Interviewer: The target is a putative transcriptional regulator from Sporocytophaga, possibly a single domain of it: MAIKPDERIKQIEKMAKALGDKNRLVILQTIAEKGCVNCTEFTEVINLAQPSVSHHIKILVDSGLINSDKEGRFVKLCINRENIEEFNAFLNDINKF

The starting binder is a nanobody, numbered sequentially along its chain: QVQLVESGGGLVQAGGSLKVSCAASGRTFNIIQIAWFRQAPGKEREFVSGILFDVIPLYADSVKGRFTISRDNTKNTVSLQMDSLKPEDTAVYYCAARVRAREDTEDPEDFDYWGQGTQVTVSS

Structure prediction before any mutation:
């Protein structure tokens, strides 16, 4: 049988666990709509307590669904499009035959 | 209330290494960022490094590639490994924490809690 990459499944697992929360789905939609967002836009716009927002951001970054981009003294959070494409590819493979 | 206690400062020769640590206690669940600032005599306090949202490491340009910040979530401890030290790194190093989100990640006025500082001295 074909060799399965254990690293691919591990990455898919992390992303799937991160997607399993309604607040994180809303955060992802907010970032996607704007492309990249600064940290203030989340902690004030999403109407969550700050510990909850930081918790969710940590999970999303650790999963690879979003990444950070430093521009001088400012930080922006952006969709990790390569990892999103990898997750889509995994689902498409399952959906074949 | 958050309390921050620094440790690990000292005297080291140029080119050497030193590790400073910051232990946070109290109501730490509100912390958005823990950071290191430093202040040399006659100068203003400047940002050195920080961890935003417990996951995003930040570095001032002057220390990139030489300093590494890390966090032990189980101990609420943030450490700064300082390699390739230069005499211009000599300063009192302060641990600071903020609980308010602001766009600027490096402005000391946005940090709500401060440690008492630890001296780092780099000799020629």
């Amino acid at each position: 049988m074909a060799i399965k990459p254990d690293e691919r499944i591990k990455q898919i697992e992390k992303m799937a666990k991160a997607l399993g929360d309604k607040n994180r789905l809303v955060i992802l939609q907010t970032i996607a709509e704007k492309g990249c967002v600064n940290c203030t836009e989340f902690t004030e716009v999403i109407n969550l307590a700050q510990p909850s927002v930081s918790h969710h951001i940590k999970i999303l970054v650790d999963s690879g669904l979003i990444n950070s981009d430093k521009e001088g003294r400012f930080v922006k959070l952006c969709i990790n499009r390569e990892n999103i494409e990898e997750f889509n590819a995994f689902l498409n493979d399952i959906n074949k035959f | 209330q958050v309390q921050l206690v620094e440790s690990g400062g000292g005297l080291v020769q140029a080119g050497g290494s030193l590790k400073v640590s910051c232990a946070a206690s109290g109501r730490t669940f509100n912390i958005i960022q823990i950071a290191w600032f430093r202040q040399a005599p006659g100068k203003e306090r400047e940002f050195v490094s920080g961890i935003l949202f417990d996951v995003i490491p930040l570095y001032a340009d002057s220390v990139k590639g030489r300093f590494t910040i890390s966090r032990d979530n189980t101990k609420n401890t943030v450490s700064l490994q300082m390699d390739s030290l230069k005499p211009e790194d000599t300063a009192v190093y302060y641990c600071a924490a903020r609980v308010r989100a602001r766009e600027d990640t490096e402005d000391p006025e946005d940090f709500d809690y401060w440690g008492q500082g630890t001296q780092v001295t780099v000799s020629s």

Designer: All structures and binding effects here are computed predictions, not experimental measurements.

Interviewer: The first mutant combines L52S in CDR2 with D107P in CDR3. L52 rests against the target's C39 and V75, while D107 only grazes its R73. What happens?

Designer: The pair is predicted to bind far worse, with no dependable placement on the target. Serine may remove a useful hydrophobic contact, or proline may distort the loop. The starting design remains the incumbent.

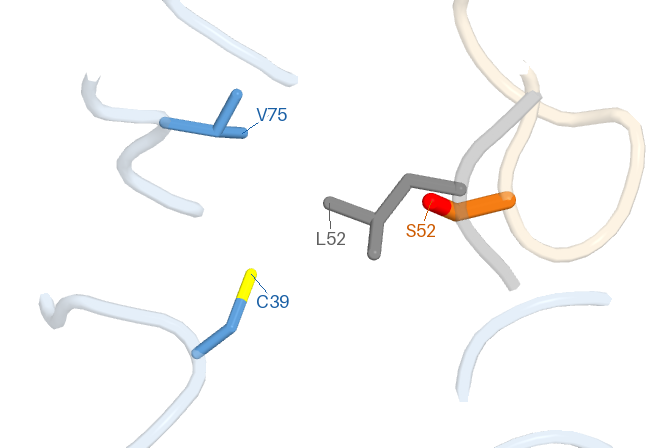
L52S near target C39 and V75, overlaid on the earlier pose, with the old side chain gray, the new one orange and target residues blue. Only one of the repeated predictions is pictured each time, with dashes for its possible hydrogen bonds; the discussion ignores those that don't recur across predictions.

Interviewer: What about I56L with E106I? I56 in CDR2 lies against target S68, and E106 in CDR3 forms salt bridges with target K70 and R73.

Designer: Together they are expected to reduce affinity sharply, and the binding mode becomes uncertain. Isoleucine cannot pair with those positive charges, which is a plausible cause, though leucine's different branching could also matter.

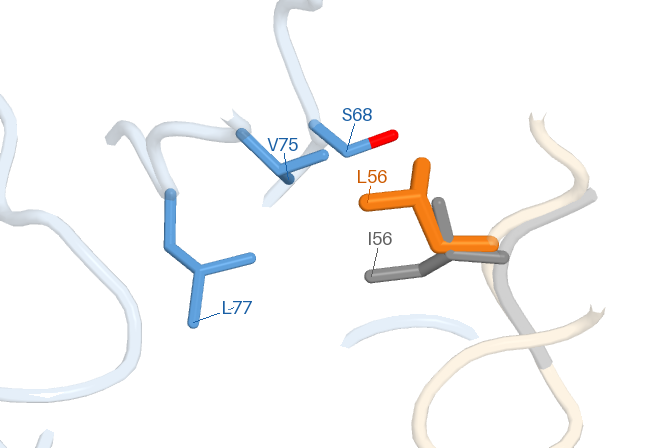
I56L overlaid on the earlier pose, with target S68, V75 and L77.

Interviewer: V55 in CDR2 touches K58 and V61 on a target helix. How does V55Y fare?

Designer: It is predicted to weaken binding greatly, leaving no reliable pose to inspect. My inference is that an aromatic ring is too bulky for the space beside that helix.

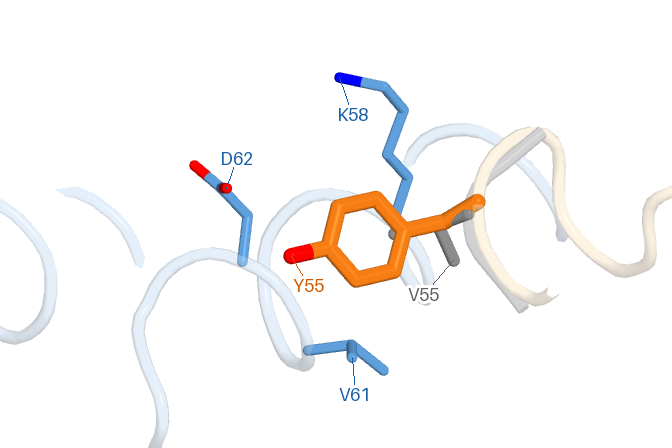
V55Y with target K58, V61 and D62.

Interviewer: Take A101G and E106D, both in CDR3. A101 contacts target T43, and E106 pairs with target K70 and R73.

Designer: This mutant is predicted to bind worse. G101 just brushes target C39 and T43, and D106 hardly reaches R73. The binder also loses hydrogen bonds from Y59 to K70 and from E103 to N38. Aspartate keeps the charge but may be too short, while glycine may loosen the loop.

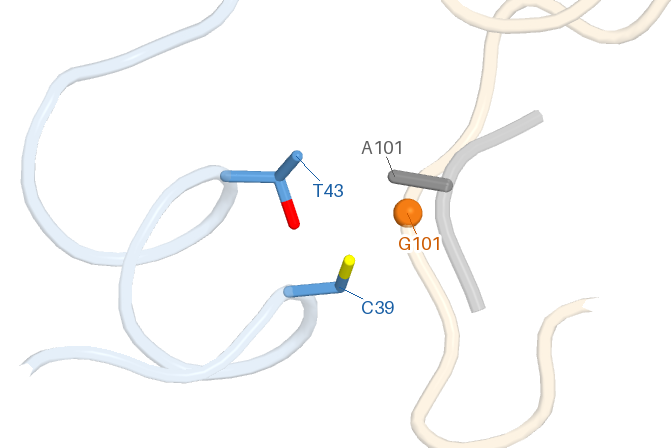
A101G with target C39 and T43.

Interviewer: And F29W with D104Q? F29 in CDR1 leans on target P51, and D104 in CDR3 makes a salt bridge with target R73.

Designer: The combination is predicted to diminish binding. W29 still meets P51, but Q104 shifts to target F74, and the binder's E103 loses its hold on N38. Those CDR3 changes may contribute, though I cannot exclude the tryptophan.

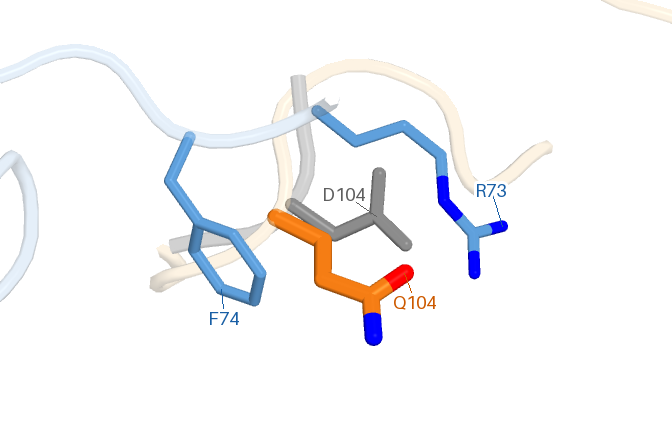
D104Q with target R73 and F74.

Interviewer: What does A101I do, where the alanine touches target T43?

Designer: It is expected to enhance affinity, and it becomes the incumbent. I101 nestles among target C39, T40, Q50 and V53, and its backbone hydrogen-bonds to Q50. The larger hydrophobic side chain probably fills room that alanine leaves empty, outweighing the loss of the salt bridge between the binder's E106 and R73.

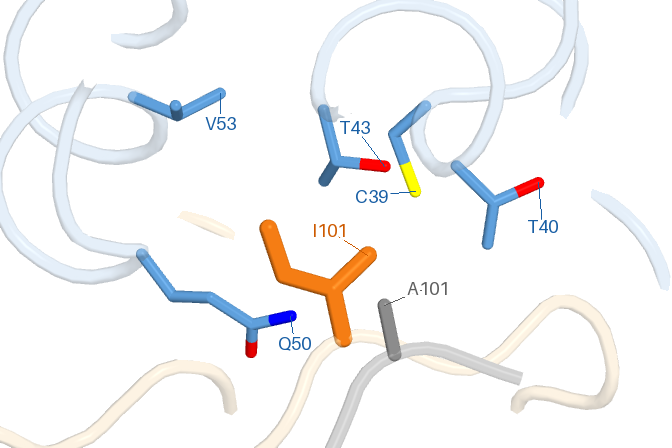
A101I with target C39, T40, T43, Q50 and V53.

Interviewer: On that background, consider L52F and I56F. L52 now contacts target V75, and I56 contacts target V61 and S68.

Designer: The mutant is predicted to bind much worse, and its position on the target is unresolved. Both substitutions stay hydrophobic, so I suspect crowding by one or both rings.

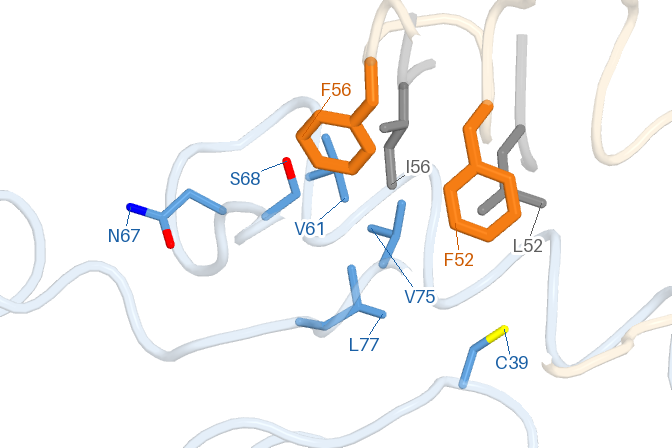
I56F and L52F with target C39, V61, N67, S68, V75 and L77.

Interviewer: I32 in CDR1 sits against target Q50. What about I32F?

Designer: That is predicted to weaken binding. F32 makes only a glancing contact with target S54, while the binder's I101 loses its hydrogen bond to Q50 and its contact with V53. The ring seems to unsettle the fit of CDR3 nearby.

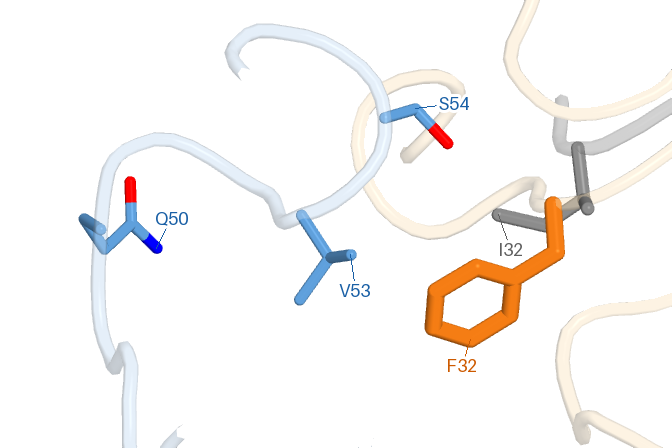
I32F with target Q50, V53 and S54.

Interviewer: How about D104L, replacing the aspartate that pairs with target R73?

Designer: Leucine is expected to reduce affinity, so the aspartate stays. L104 lies against target R73 and F74, but the salt bridge goes, as does the hydrogen bond from the binder's E103 to N38. Leucine's particular shape may suit this stretch of loop poorly, so I would not blame charge alone.

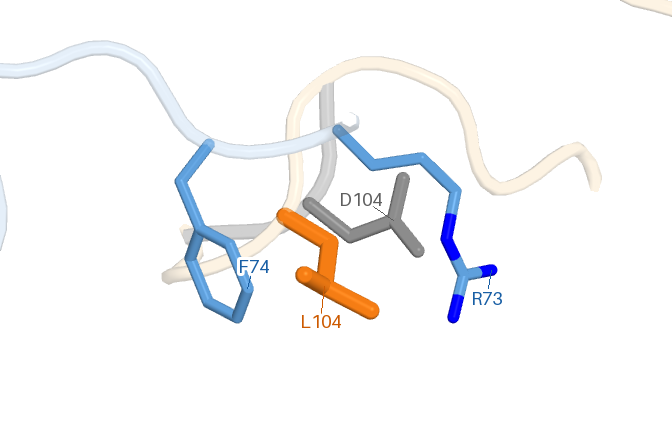
D104L with target R73 and F74.

Interviewer: Now F53W with T105S. F53 in CDR2 contacts target C39, S54 and I57. T105 in CDR3 touches target V75 and hydrogen-bonds to the backbone of R73.

Designer: They are predicted to diminish binding severely. W53 adds contact with target L77 and a hydrogen bond to S54, and the binder's D54 gains a salt bridge to K58. However, S105 loses V75, and I101 loses V53 and its bond to Q50. Tryptophan may win its contacts by displacing others, although serine could share the cost.

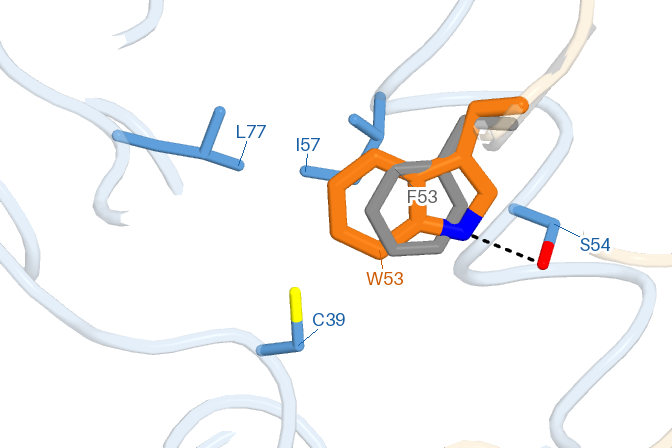
F53W with target C39, S54, I57 and L77.

Interviewer: What of I101S with R102Y? I101 sits among target C39, T40, Q50 and V53, whereas R102 only skims C39 and T40.

Designer: This pair is predicted to bind far worse. S101 retreats to target T43, and Y102 scarcely meets T40. The binder's E106 regains its salt bridge with R73, but its framework K64 approaches the like-charged target K70. Losing isoleucine's hydrophobic bulk is a likely factor, though it is not isolated here.

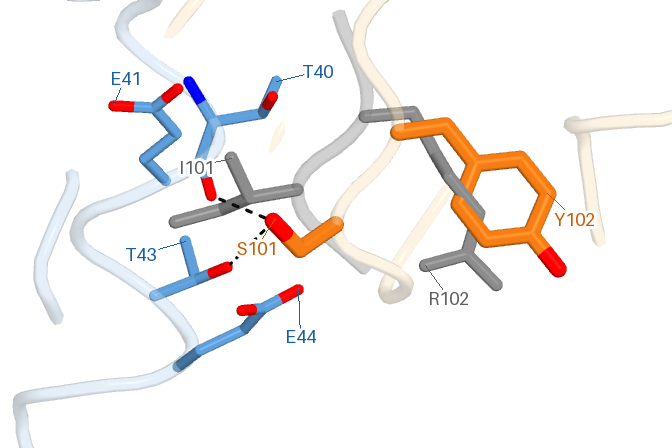
I101S and R102Y with target T40, E41, T43 and E44, the old binder overlaid on the new pose.

Interviewer: And V55I, at the valine touching target K58 and V61?

Designer: It is predicted to strengthen binding and joins I101 in the incumbent. I55 keeps those contacts and extends to target D62, while the binder's D54 forms a salt bridge with K58. One extra carbon apparently improves the fit where tyrosine is too large.

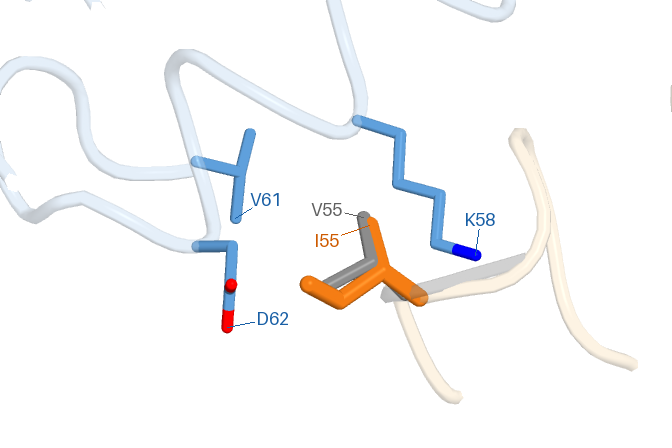
V55I with target K58, V61 and D62.

Interviewer: Next, D54N with I101Y. The binder's D54 pairs with target K58, and I101 occupies the site around target C39, T40, Q50 and V53.

Designer: The mutant is expected to reduce affinity substantially. N54 still touches K58 but cannot form a salt bridge. Y101 makes hydrogen bonds to target Q50 and S54, yet loses T40, and the binder's F29 and I32 lose their contacts with P51 and Q50. The missing charge, the larger ring or both could be responsible.

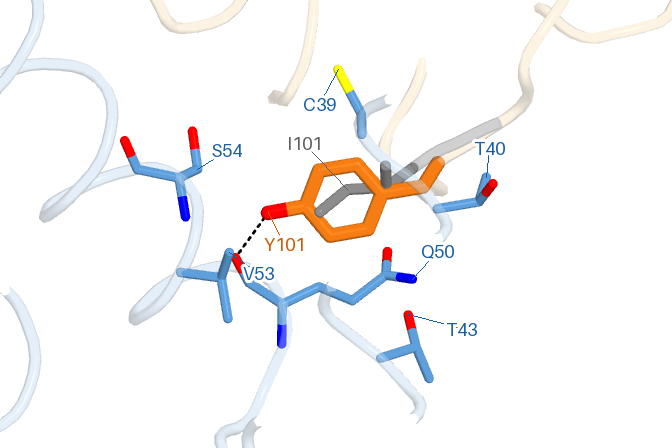
I101Y with target C39, T40, T43, Q50, V53 and S54.

Interviewer: R100 in CDR3 lightly brushes target Q50. What does R100K do?

Designer: It is predicted to leave binding about the same, and the incumbent keeps arginine. Lysine makes the same faint contact, which suggests that this peripheral position accepts either long, positive side chain.

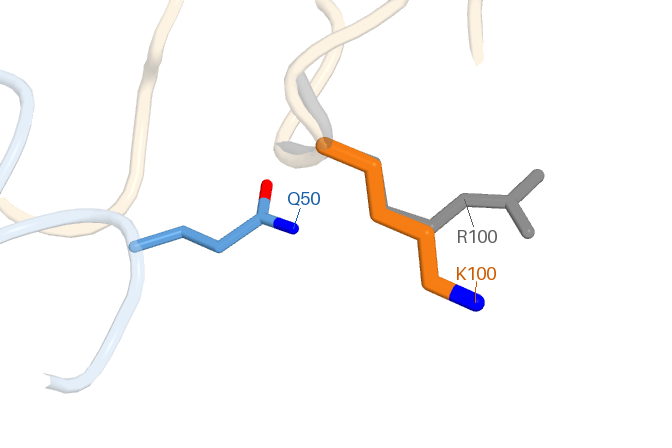
R100K with target Q50.

Interviewer: And Y59S? That CDR2 tyrosine hydrogen-bonds to target K70 through its backbone.

Designer: Predicted affinity is essentially unchanged, and the substitution is not carried forward. Serine keeps the bond, presumably because a main-chain interaction does not need the ring.

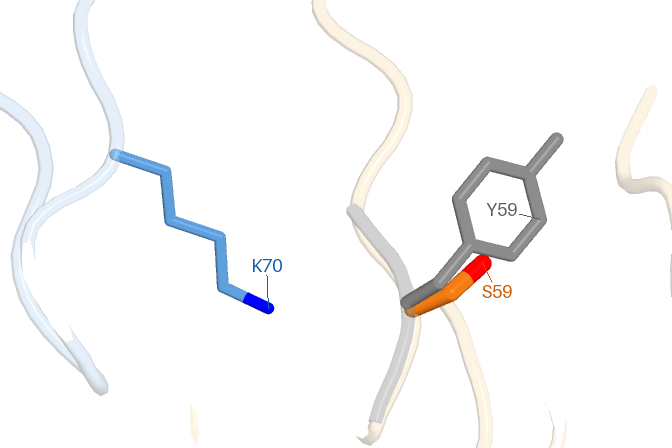
Y59S with target K70.

Interviewer: Consider F29S with T105V. F29 rests on target P51, and T105 bonds to the backbone of target R73 through both its main chain and its hydroxyl.

Designer: Together they are predicted to boost binding, and both enter the incumbent. S29 has little contact with P51. V105 gives up the hydroxyl bond but keeps the main-chain one and presses against target V75, while the binder's E106 recovers its salt bridge to R73. A methyl may suit this spot better than a hydroxyl, but I cannot divide the credit between the substitutions.

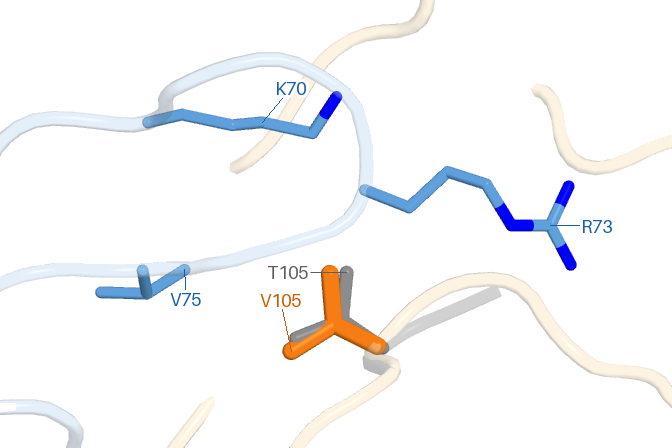
T105V with target K70, R73 and V75.

Interviewer: What about I32R with F53P? I32 now only grazes target Q50, P51 and S54, while F53 lies against target C39, S54 and I57.

Designer: That mutant is predicted to bind dramatically worse, with no trustworthy pose. Proline removes a central aromatic ring and constrains CDR2, while arginine brings a bulky charge to the interface. Either could be disruptive.

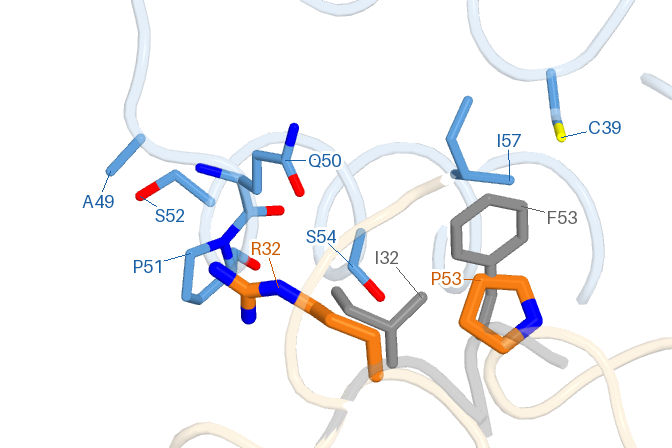
F53P and I32R overlaid on the earlier pose, with target C39, Q50, P51, S54 and I57 among the residues drawn.

Interviewer: D104 still forms its salt bridge with target R73. How does D104I fare?

Designer: It is predicted to bind about as well as the incumbent, which retains aspartate. I104 contacts target R73 and F74, while the salt bridges to R73 from both 104 and the binder's E106 disappear. So the charge looks dispensable here. Leucine touches the same residues yet fares worse on an earlier background, and the contacts do not settle why.

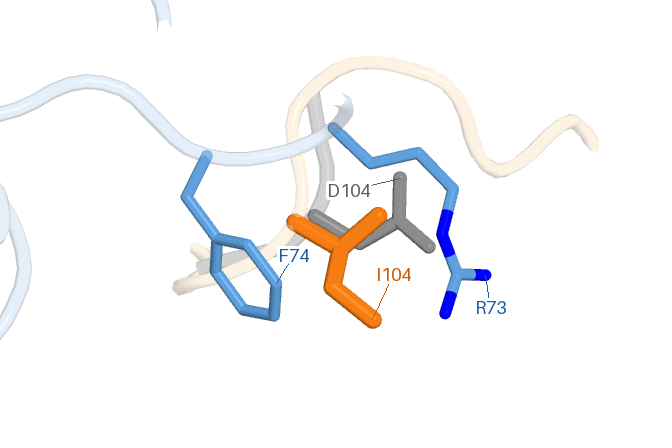
D104I with target R73 and F74.

Interviewer: And V105S, where the valine touches target V75 and shares a backbone hydrogen bond with R73?

Designer: Serine is predicted to weaken binding. It keeps that bond and adds another to the backbone of R73, but loses V75, and the binder's E106 loses its salt bridge to R73. This suggests that a branched, hydrophobic side chain is worth more here than an extra hydrogen bond.

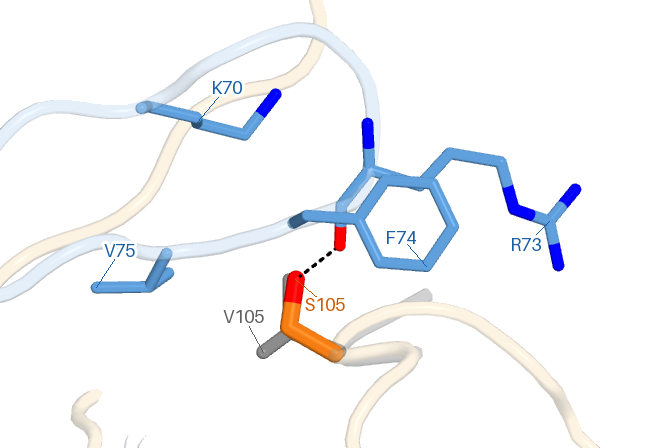
V105S with target K70, R73, F74 and V75.

Interviewer: Which design comes out best overall?

Designer: The one carrying F29S, V55I, A101I and T105V. It is predicted to bind far better than the starting nanobody, with a confidently modelled interface.

Its sequence is: QVQLVESGGGLVQAGGSLKVSCAASGRTSNIIQIAWFRQAPGKEREFVSGILFDIIPLYADSVKGRFTISRDNTKNTVSLQMDSLKPEDTAVYYCAARVRIREDVEDPEDFDYWGQGTQVTVSS

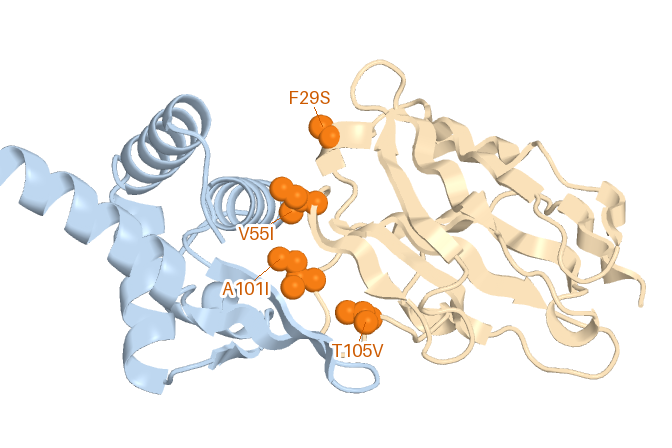
The whole final complex, with the target pale blue, the binder pale orange and the side chains that differ from the start as orange spheres.

Interviewer: So what does this target want from a binder?

Designer: The predictions favor an interface carried by CDR2 and CDR3, with hydrophobic side chains sized to their sites. The clearest cases are isoleucine at 101, among target C39, T40, T43, Q50 and V53, and isoleucine at 55, against target K58, V61 and D62. At 105 they prefer valine to serine, touching target V75 while its backbone bonds to R73.

They also favor keeping the binder's L52, F53 and I56 against the target's largely nonpolar surface, with D54 paired to target K58 and E106 to target K70 and R73, although those positions are only tested in combinations. The binder's L58 and E103 add contacts but go untested. Positions 59 and 100 tolerate the substitutions tried, and 104 accepts aspartate or isoleucine.

What they disfavor is an aromatic ring at 32 or 55, leucine at 104 and, less certainly, larger rings elsewhere in CDR2 or a small or aromatic residue at 101. An added hydrogen bond is no guarantee of better predicted binding when it comes at the cost of a snug fit.